# Antibody Fv design against a tubby C-terminal domain-like protein

The target was a tubby C-terminal domain-like protein from Staphylococcus capitis.

Target sequence: MNKPVKFTYDNEDYFIKKTSPETCTITNYENEKLSHWAKNEGQVSFHILDESSKPIEELLIILSHALMNKI

Starting Fv, numbered sequentially along each chain: VH: EVQLVESGGGLVQPGGSLRLSCATSGYTSKNPRLHWMRQAPGKGLEWVAGINQDYGTTSHNQRFMDRFTISVDKSTSTAYMQMNSLRAEDTAVYYCARRVLINSGGRSTRTAVWGQGTLVTVSS VL: DIQMTQSPSSLSASVGDRVTITCRASQDVDIFLNWYQQKPGKAPKLLIYYADELESGVPSRFSGSGSGTDYTLTISSLQPEDFATYYCQQQSASSWTFGQGTKVEIK

This is the structural model for those sequences.
Amino acid sequence: MNKPVKFTYDNEDYFIKKTSPETCTITNYENEKLSHWAKNEGQVSFHILDESSKPIEELLIILSHALMNKI
Amino acid sequence: EVQLVESGGGLVQPGGSLRLSCATSGYTSKNPRLHWMRQAPGKGLEWVAGINQDYGTTSHNQRFMDRFTISVDKSTSTAYMQMNSLRAEDTAVYYCARRVLINSGGRSTRTAVWGQGTLVTVSS
Amino acid sequence: DIQMTQSPSSLSASVGDRVTITCRASQDVDIFLNWYQQKPGKAPKLLIYYADELESGVPSRFSGSGSGTDYTLTISSLQPEDFATYYCQQQSASSWTFGQGTKVEIK
């Protein structure tokens, strides 16, 4: 129901979860939050929450957009 | 094979300090996270802290964060826990553990690895 | 902190019995719930992660279920080597917590 979706990149597991109709979070395999995606009044924002994830920022943005079904 | 070995435990007086070590062998950088747990004699498990060995970022049980700190030496694949101002209730076996993601044939398999534990006894 | 309450604290069972242990979290842990087995003098052994995924090498008689705040570990047919203490543990929050443990003893 509210189960996170697992994806694997470069032999690491990540989890993406809708946190509301207009927000999602990506975590690592220990549920540490890596990024937050939000749409508020038509504007999309994306934040890296763990600086170690900067090298894969573009991937996290793409996956967040794909899950949230662009509006 | 990934193996974890704790060391540095022993007998210490109240108010004293100890530094625990957790050495990892067979480890790859793809599984950088390590956690410390403890278990008092006859009691349950308690999480103490965790560290990402690649970036040095930490998480702590707030009950201990004023007295216990963790760090890592990436060059030796060794994590440390500095324990200060020890009390009798800190007597426990201390374990380090990590989850390891192992690739075989393009598929990921998770394996949890725990060390054997190191005993810390705080007594007069 | 998220409090984890296991039930029962102990139980007696016979070989072949179906054993059920429950774990209740004080708030939603969103399937980031693990189960461990520990025998005297040994380090804990991970059995189940993400509520229902079986760790490599763990016998299929072990299973996990649940979501939200309520989780269950089931042993479908208890074996002699399953007499141990079992712990649930949440990793939904950055501060991990364990349940108090459930001791499974031979009847």
């Amino acid at each position: 129901m509210n189960k996170p979706v697992k994806f694997t990149y470069d032999n690491e597991d990540y989890f993406i979860k809708k946190t509301s109709p207009e927000t999602c979070t990506i975590t690592n395999y220990e549920n540490e939050k890596l990024s937050h995606w939000a749409k508020n009044e038509g504007q999309v924002s994306f934040h890296i929450l763990d600086e170690s994830s900067k090298p894969i920022e573009e991937l996290l943005i793409i996956l967040s957009h794909a899950l949230m079904n662009k509006i | 094979e990934v193996q974890l070995v704790e060391s540095g435990g022993g007998l210490v007086q109240p108010g004293g300090s100890l530094r625990l070590s957790c050495a990892t062998s067979g480890y790859t950088s793809k599984n950088p996270r390590l956690h410390w747990m403890r278990q008092a004699p006859g009691k349950g498990l308690e999480w103490v802290a965790g560290i990402n060995q690649d970036y040095g970022t930490t998480s702590h049980n707030q009950r201990f964060m004023d007295r216990f700190t963790i760090s890592v030496d990436k060059s030796t694949s060794t994590a440390y826990m500095q324990m200060n101002s020890l009390r009798a209730e800190d007597t426990a076996v201390y374990y380090c553990a990590r989850r390891v993601l192992i690739n075989s044939g393009g598929r990921s398999t998770r394996t949890a690895v725990w060390g054997q534990g190191t005993l810390v006894t705080v007594s007069s | 902190d998220i409090q984890m309450t296991q039930s029962p604290s102990s139980l007696s069972a016979s070989v072949g019995d179906r054993v059920t242990i429950t774990c209740r979290a004080s708030q939603d842990v969103d399937i980031f719930l693990n189960w461990y087995q520990q025998k005297p003098g040994k380090a804990p052994k991970l059995l189940i992660y993400y509520a229902d995924e079986l760790e490599s090498g763990v016998p299929s008689r072990f299973s996990g279920s649940g979501s939200g705040t309520d989780y269950t570990l089931t042993i479908s047919s208890l074996q002699p080597e399953d007499f141990a203490t079992y712990y649930c543990q949440q990793q939904s929050a950055s501060s991990w917590t364990f349940g108090q443990g459930t001791k499974v003893e031979i009847k």

All structures and binding outcomes described here were computed rather than measured.

## Trial 1

The replacement VH N52->K was expected to enhance affinity. The asparagine, in CDR-H2, had made no stable contact, whereas the lysine formed a salt bridge with target E32. Its longer, positively charged side chain probably suited this acidic loop, and it was carried forward.

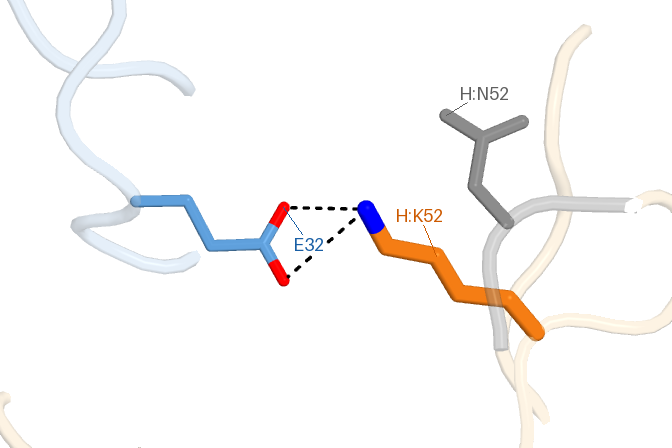
VH N52->K beside target E32, with the old side chain in gray, the new one in orange and target residues in blue. Each close-up shows one of several predicted models, with close polar atoms joined by dashes; the text follows the consensus of the predictions, so the two can differ.

## Trial 2

With VH R33->N and VH R110->H, predicted binding was essentially unchanged. In CDR-H1, position 33 exchanged salt bridges to target E30 and E32 for hydrogen bonds. In CDR-H3, position 110 did the same at target D13. Neutral polar partners may have served these carboxylates about equally well. Neither replacement was kept.

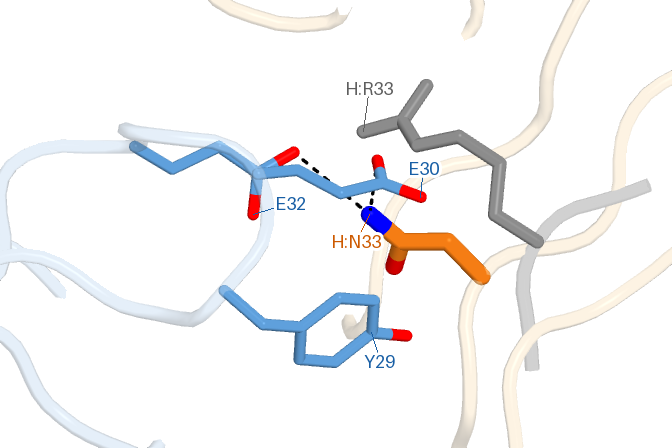
VH R33->N with target Y29, E30 and E32.

## Trial 3

Combining VH S108->V with VL F32->W gave what was expected to be a stronger binder. The CDR-H3 valine lay against target N11, replacing a hydrogen bond with packing. The CDR-L1 tryptophan preserved contacts with target F15, Y29 and N31, reached E30 and hydrogen-bonded to N31. Its larger ring offers a donor that phenylalanine lacks, although the two replacements' contributions were not separated. Both were retained.

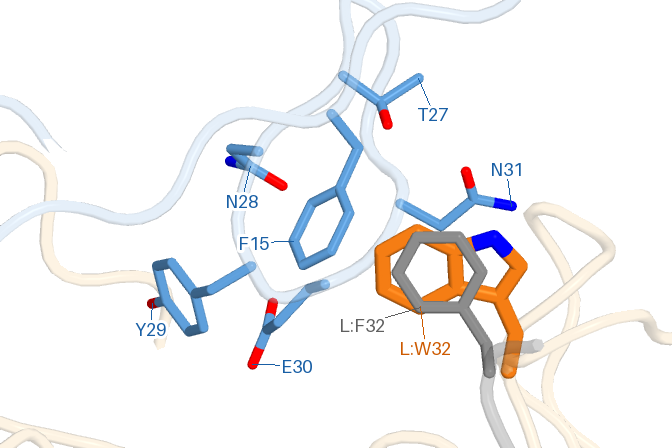
VL F32->W with target F15 and T27 through N31.

## Trial 4

Predicted binding was reduced by VH Y55->F with VH L101->Q. In CDR-H2, the phenylalanine still touched target S52 but lost the tyrosine's contact with E51. In CDR-H3, the leucine had only grazed target N11 and E12, while the glutamine packed against both and hydrogen-bonded to the E12 backbone. Losses elsewhere, at target Y29 and E30, may have outweighed this gain. The pair was discarded.

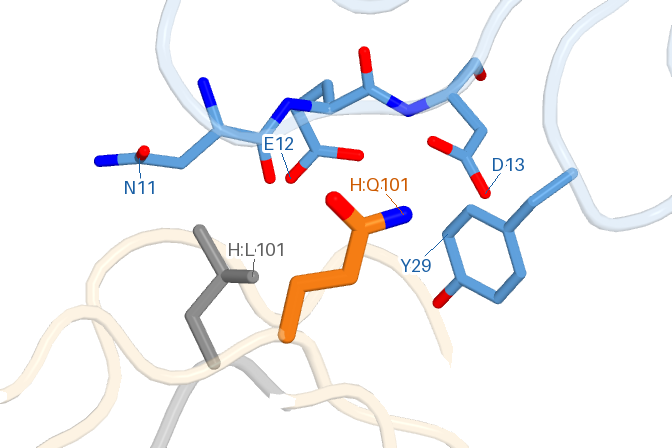
VH L101->Q with target N11, E12, D13 and Y29.

## Trial 5

VH Y55->V and VL I31->V together were expected to reduce affinity sharply. The VH valine scarcely reached target S52, where the tyrosine had covered both E51 and S52. The CDR-L1 valine contacted target K3 instead of P4 and F15. The smaller side chains probably left both patches poorly covered, and neither was adopted.

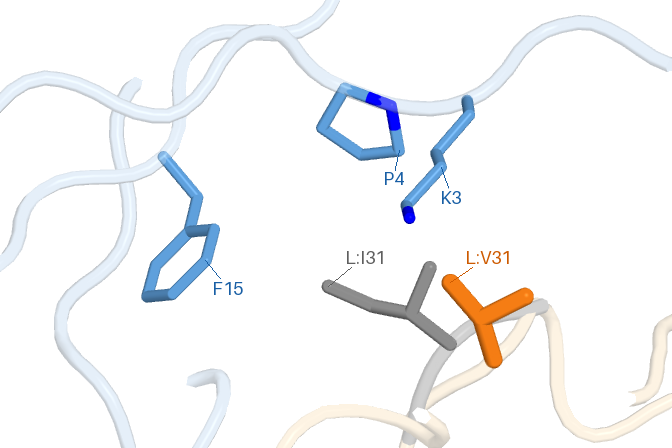
VL I31->V with target K3, P4 and F15.

## Trial 6

VH R33->T with VH R99->S left predicted binding about the same. The threonine hydrogen-bonded to target E32 in place of a salt bridge. In CDR-H3, the serine maintained the arginine's packing against target Y29, touched E30 and added a backbone hydrogen bond to Y29. Gains and losses apparently balanced, and the best design so far stood.

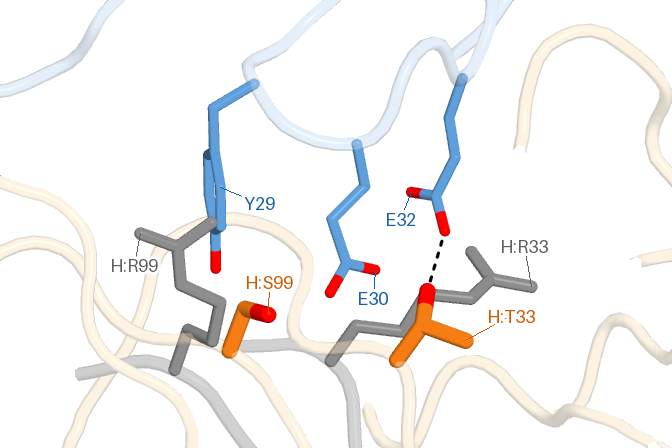
VH R33->T and VH R99->S with target Y29, E30 and E32.

## Trial 7

The design carrying VH N31->K and VL Y50->R was expected to be a much weaker binder. VH position 31 lost only glancing contacts with target Y29 and S52. In CDR-L2, the tyrosine had hydrogen-bonded to target D13 and rested against D13, F15 and Y29, but the arginine kept only F15. This was the likelier cause of the decline, though it was not tested alone. Both replacements were dropped.

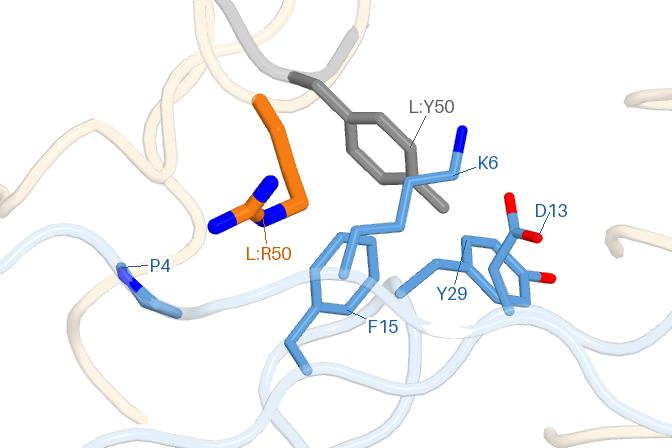
VL Y50->R with target P4, K6, D13, F15 and Y29.

## Trial 8

Predicted binding was greatly reduced by VH R99->L, VH R110->Y, VL Y50->F and VL S92->K together. VH L99 added a backbone hydrogen bond to target Y29, and VH Y110 traded a salt bridge with target E12 for a hydrogen bond to D13. In CDR-L3, K92 preserved a backbone bond to target N31. VL F50, like the arginine before it, contacted only target F15, suggesting that the tyrosine's hydroxyl mattered as well as its ring. None of the four was kept.

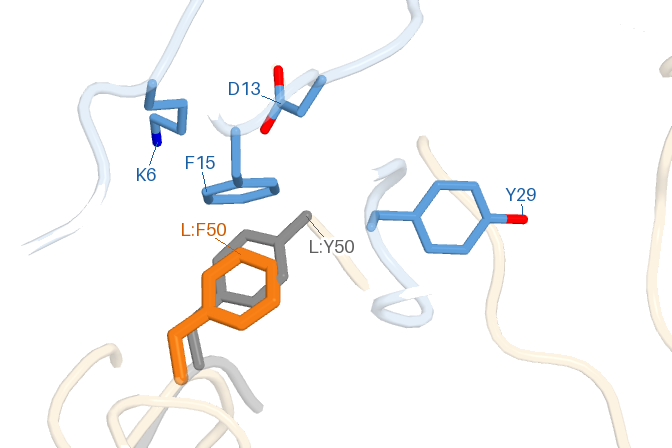
VL Y50->F with target K6, D13, F15 and Y29.

## Trial 9

Predicted binding was improved by VH P32->G, VH R33->K, VL S92->D and VL A93->P in combination. VH K33 maintained the salt bridge to target E32 and gained a backbone hydrogen bond to E30. The glycine brushed target Y29 and E30, where the proline had no steady contact, and its flexibility may have let CDR-H1 settle closer. VL D92 lost the backbone bond to target N31, but the previously unengaged VL position 93 now packed against target N31 and E32. All four entered the best design so far.

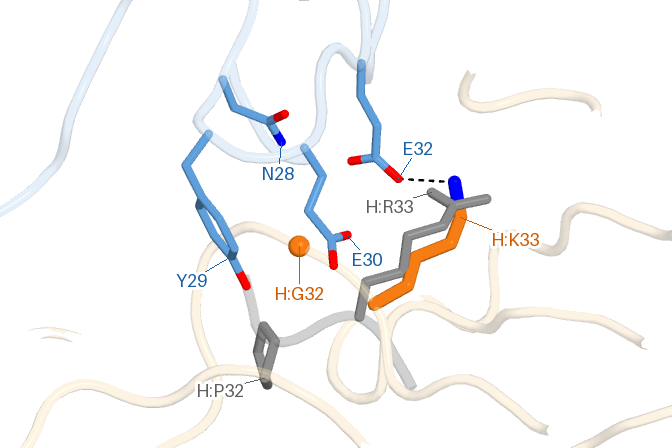
VH R33->K and VH P32->G with target N28, Y29, E30 and E32.

## Trial 10

VH K33->R, VH R99->L, VL W32->F and VL E53->N were jointly expected to reduce affinity. VH R33 retained the salt bridge to target E32, and VH L99 again bonded to target Y29 through its backbone. VL F32 reached target K17 but lost the tryptophan's E30 contact and N31 hydrogen bond. In CDR-L2, N53 gave up a salt bridge with target K6. Either VL loss could have contributed, and the set was discarded.

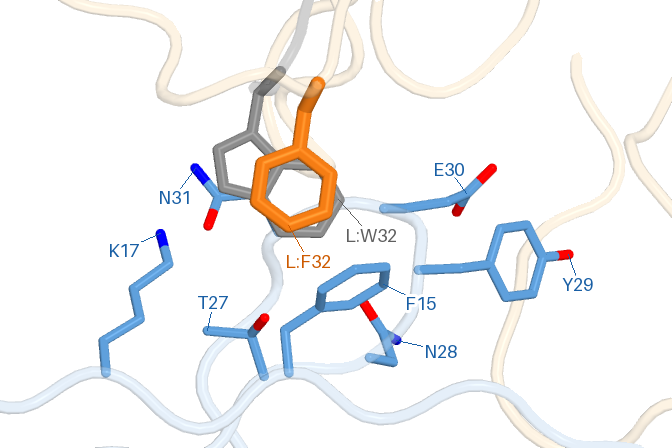
VL W32->F with target F15, K17 and T27 through N31.

## Trial 11

On its own, VH K33->R made no clear difference to predicted binding. The backbone hydrogen bond to target E30 disappeared, but the packing and salt bridge with E32 persisted. Either basic residue seemed adequate here, and the lysine stayed.

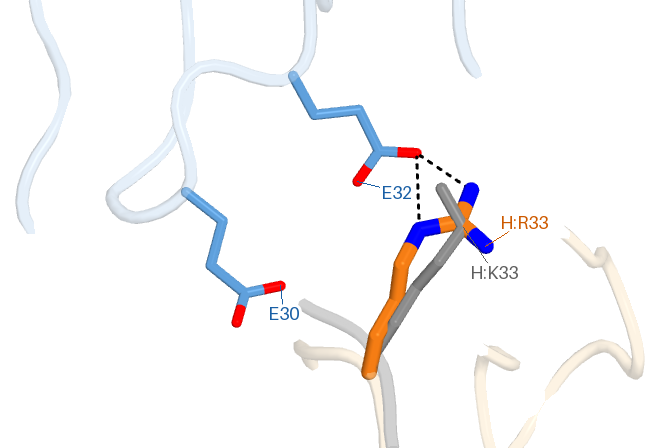
VH K33->R with target E30 and E32.

## Trial 12

A weaker binder was expected from VH R110->Y with VL Q91->Y. The VH tyrosine exchanged a salt bridge with target E12 for packing and a hydrogen bond to the D13 backbone. The CDR-L3 tyrosine reproduced the glutamine's contacts with target E30 and N31, but VL W32 lost its packing against target Y29 and E30. The lost charge or crowding by the new rings may have been responsible. Neither replacement was retained.

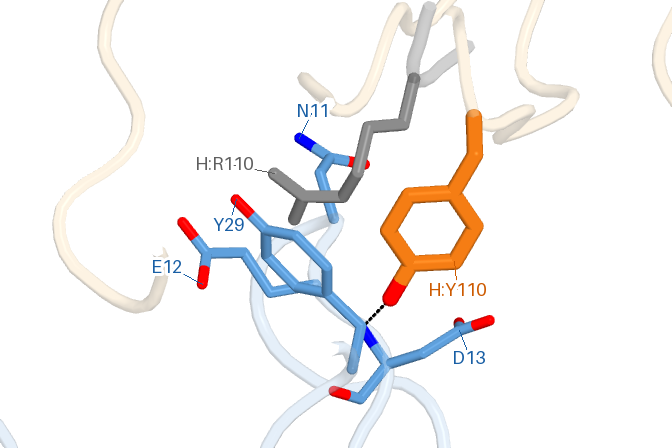
VH R110->Y with target N11, E12, D13 and Y29.

## Trial 13

Predicted binding was essentially unchanged by VH R99->L with VL E53->N. The leucine kept the packing against target Y29 and added its backbone bond, while the asparagine forfeited the salt bridge to target K6. Neither was kept. Together with trial 11, this pointed indirectly to VL W32->F as the main liability in trial 10.

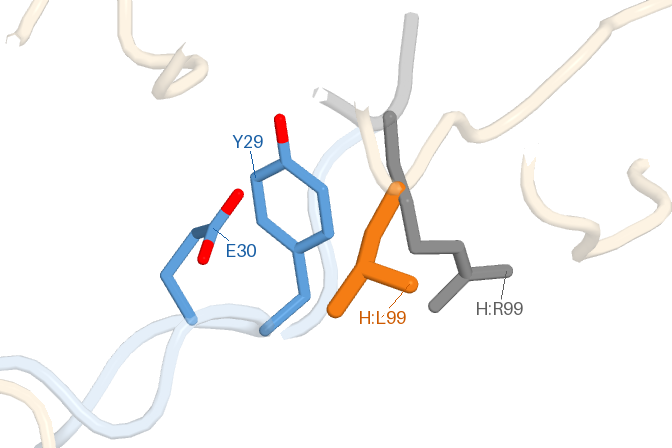
VH R99->L with target Y29 and E30.

## Trial 14

VH L101->Q alone was expected to reduce affinity. The leucine had lightly touched target N11 and E12, and the glutamine merely skimmed D10, N11 and E12 without hydrogen-bonding to them. An amide lacking a partner may have been unfavorable, but the contacts offered little explanation. The leucine remained.

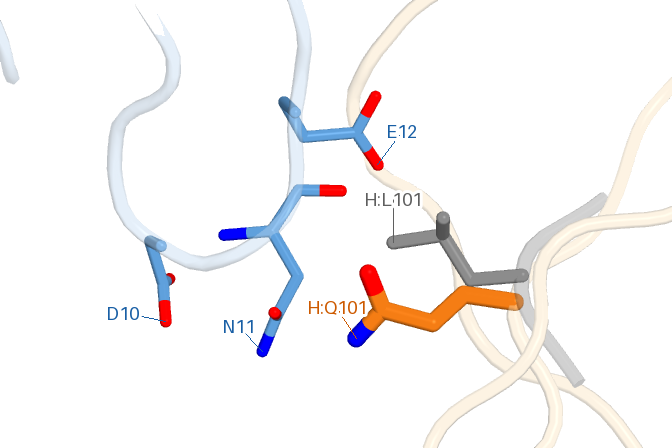
VH L101->Q with target D10, N11 and E12.

## Trial 15

Pairing VH R99->L with VH L101->Q was expected to enhance affinity. As before, the new leucine packed against target Y29 and bonded to it through its backbone. This time the glutamine lay against target E12, D13 and Y29 and hydrogen-bonded to both the backbone and side chain of D13. Neither replacement had helped without the other, so removing the long arginine may have allowed the glutamine to reach this position. Both were carried forward.

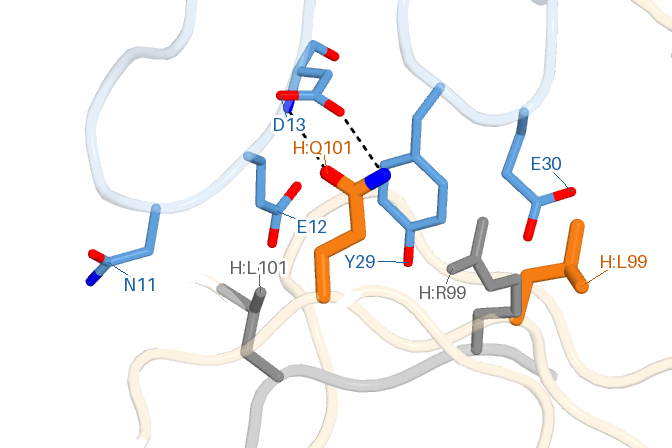
VH L101->Q and VH R99->L with target N11, E12, D13, Y29 and E30.

## Trial 16

With VH Y55->N and VL E53->M, predicted binding fell steeply. The asparagine lost the tyrosine's packing against target S52, whereas the methionine gave up only a marginal contact with target K6. VH N31 also lost hydrogen bonds to target E12 and Y14. As in trial 5, the result suggested that VH position 55 needed a large ring, although it was never changed alone. The pair was discarded.

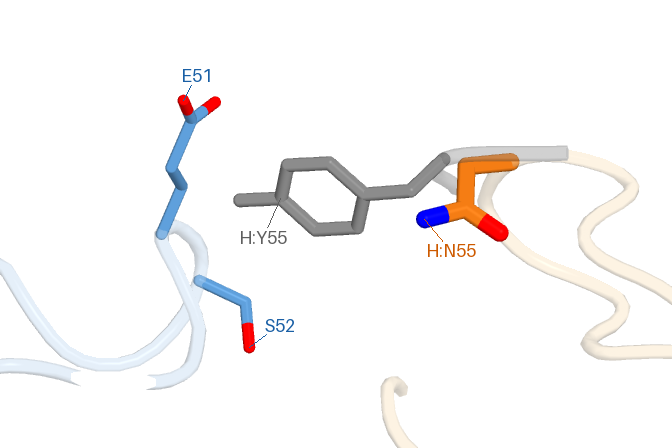
VH Y55->N with target E51 and S52.

## Trial 17

VH G32->D was expected to give a weaker binder. The aspartate kept the glycine's backbone bond to target Y29 and added packing and another hydrogen bond there, but it placed a negative charge near target E30. VH K30 and VH N31 also lost backbone bonds to target E12. Repulsion and a shifted loop probably outweighed the new contacts, so the glycine was retained.

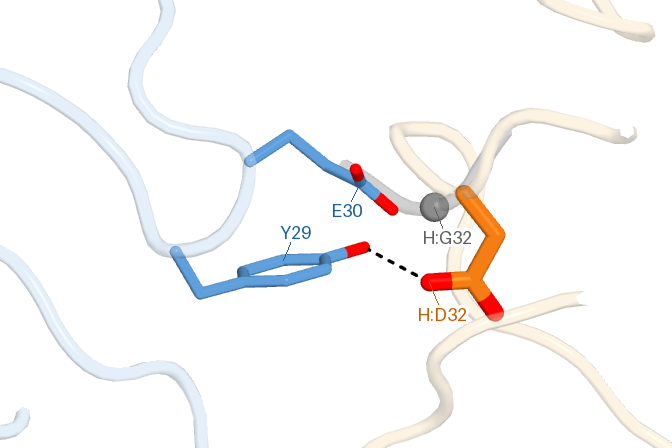
VH G32->D with target Y29 and E30.

## Final design and target preferences

The best design overall came from trial 15 and was predicted to bind far more strongly than the starting Fv. It carried P32->G, R33->K, N52->K, R99->L, L101->Q and S108->V in VH, and F32->W, S92->D and A93->P in VL.

Final sequence: VH: EVQLVESGGGLVQPGGSLRLSCATSGYTSKNGKLHWMRQAPGKGLEWVAGIKQDYGTTSHNQRFMDRFTISVDKSTSTAYMQMNSLRAEDTAVYYCARLVQINSGGRVTRTAVWGQGTLVTVSS VL: DIQMTQSPSSLSASVGDRVTITCRASQDVDIWLNWYQQKPGKAPKLLIYYADELESGVPSRFSGSGSGTDYTLTISSLQPEDFATYYCQQQDPSSWTFGQGTKVEIK

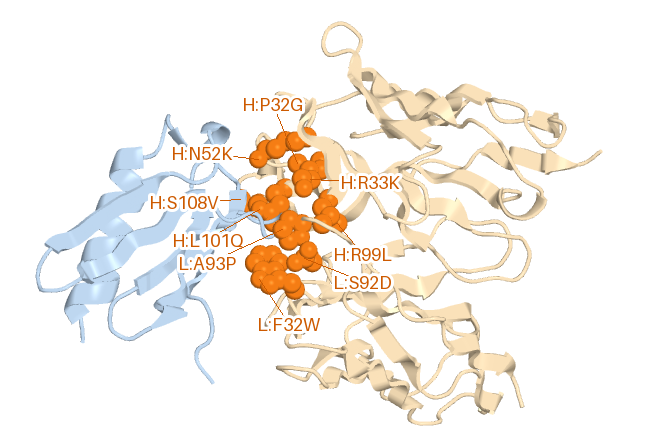
The final complex, with the target in pale blue, the binder in pale orange and side chains that differ from the start as orange spheres.

The predictions favored positive or hydrogen-bonding side chains facing the acidic part of the target's Y29–E32 loop. VH K52 bridged target E32 and D50, while VH position 33 tolerated several basic or polar residues. A glycine at VH position 32 was preferred to an aspartate near target E30.

Aromatic side chains were favored at three sites: VL W32 over target F15, Y29 and N31, VL Y50 with its hydrogen bond to target D13, and VH Y55 against target S52. Target D13 was also served by VH R110 and by VH Q101, which helped only alongside VH L99.

The predictions argued against shrinking these aromatics, removing the VL Y50 hydroxyl, placing negative charge beside target E30 or introducing an amide without a partner. The aromatic preferences were inferred from combined replacements and so were less certain.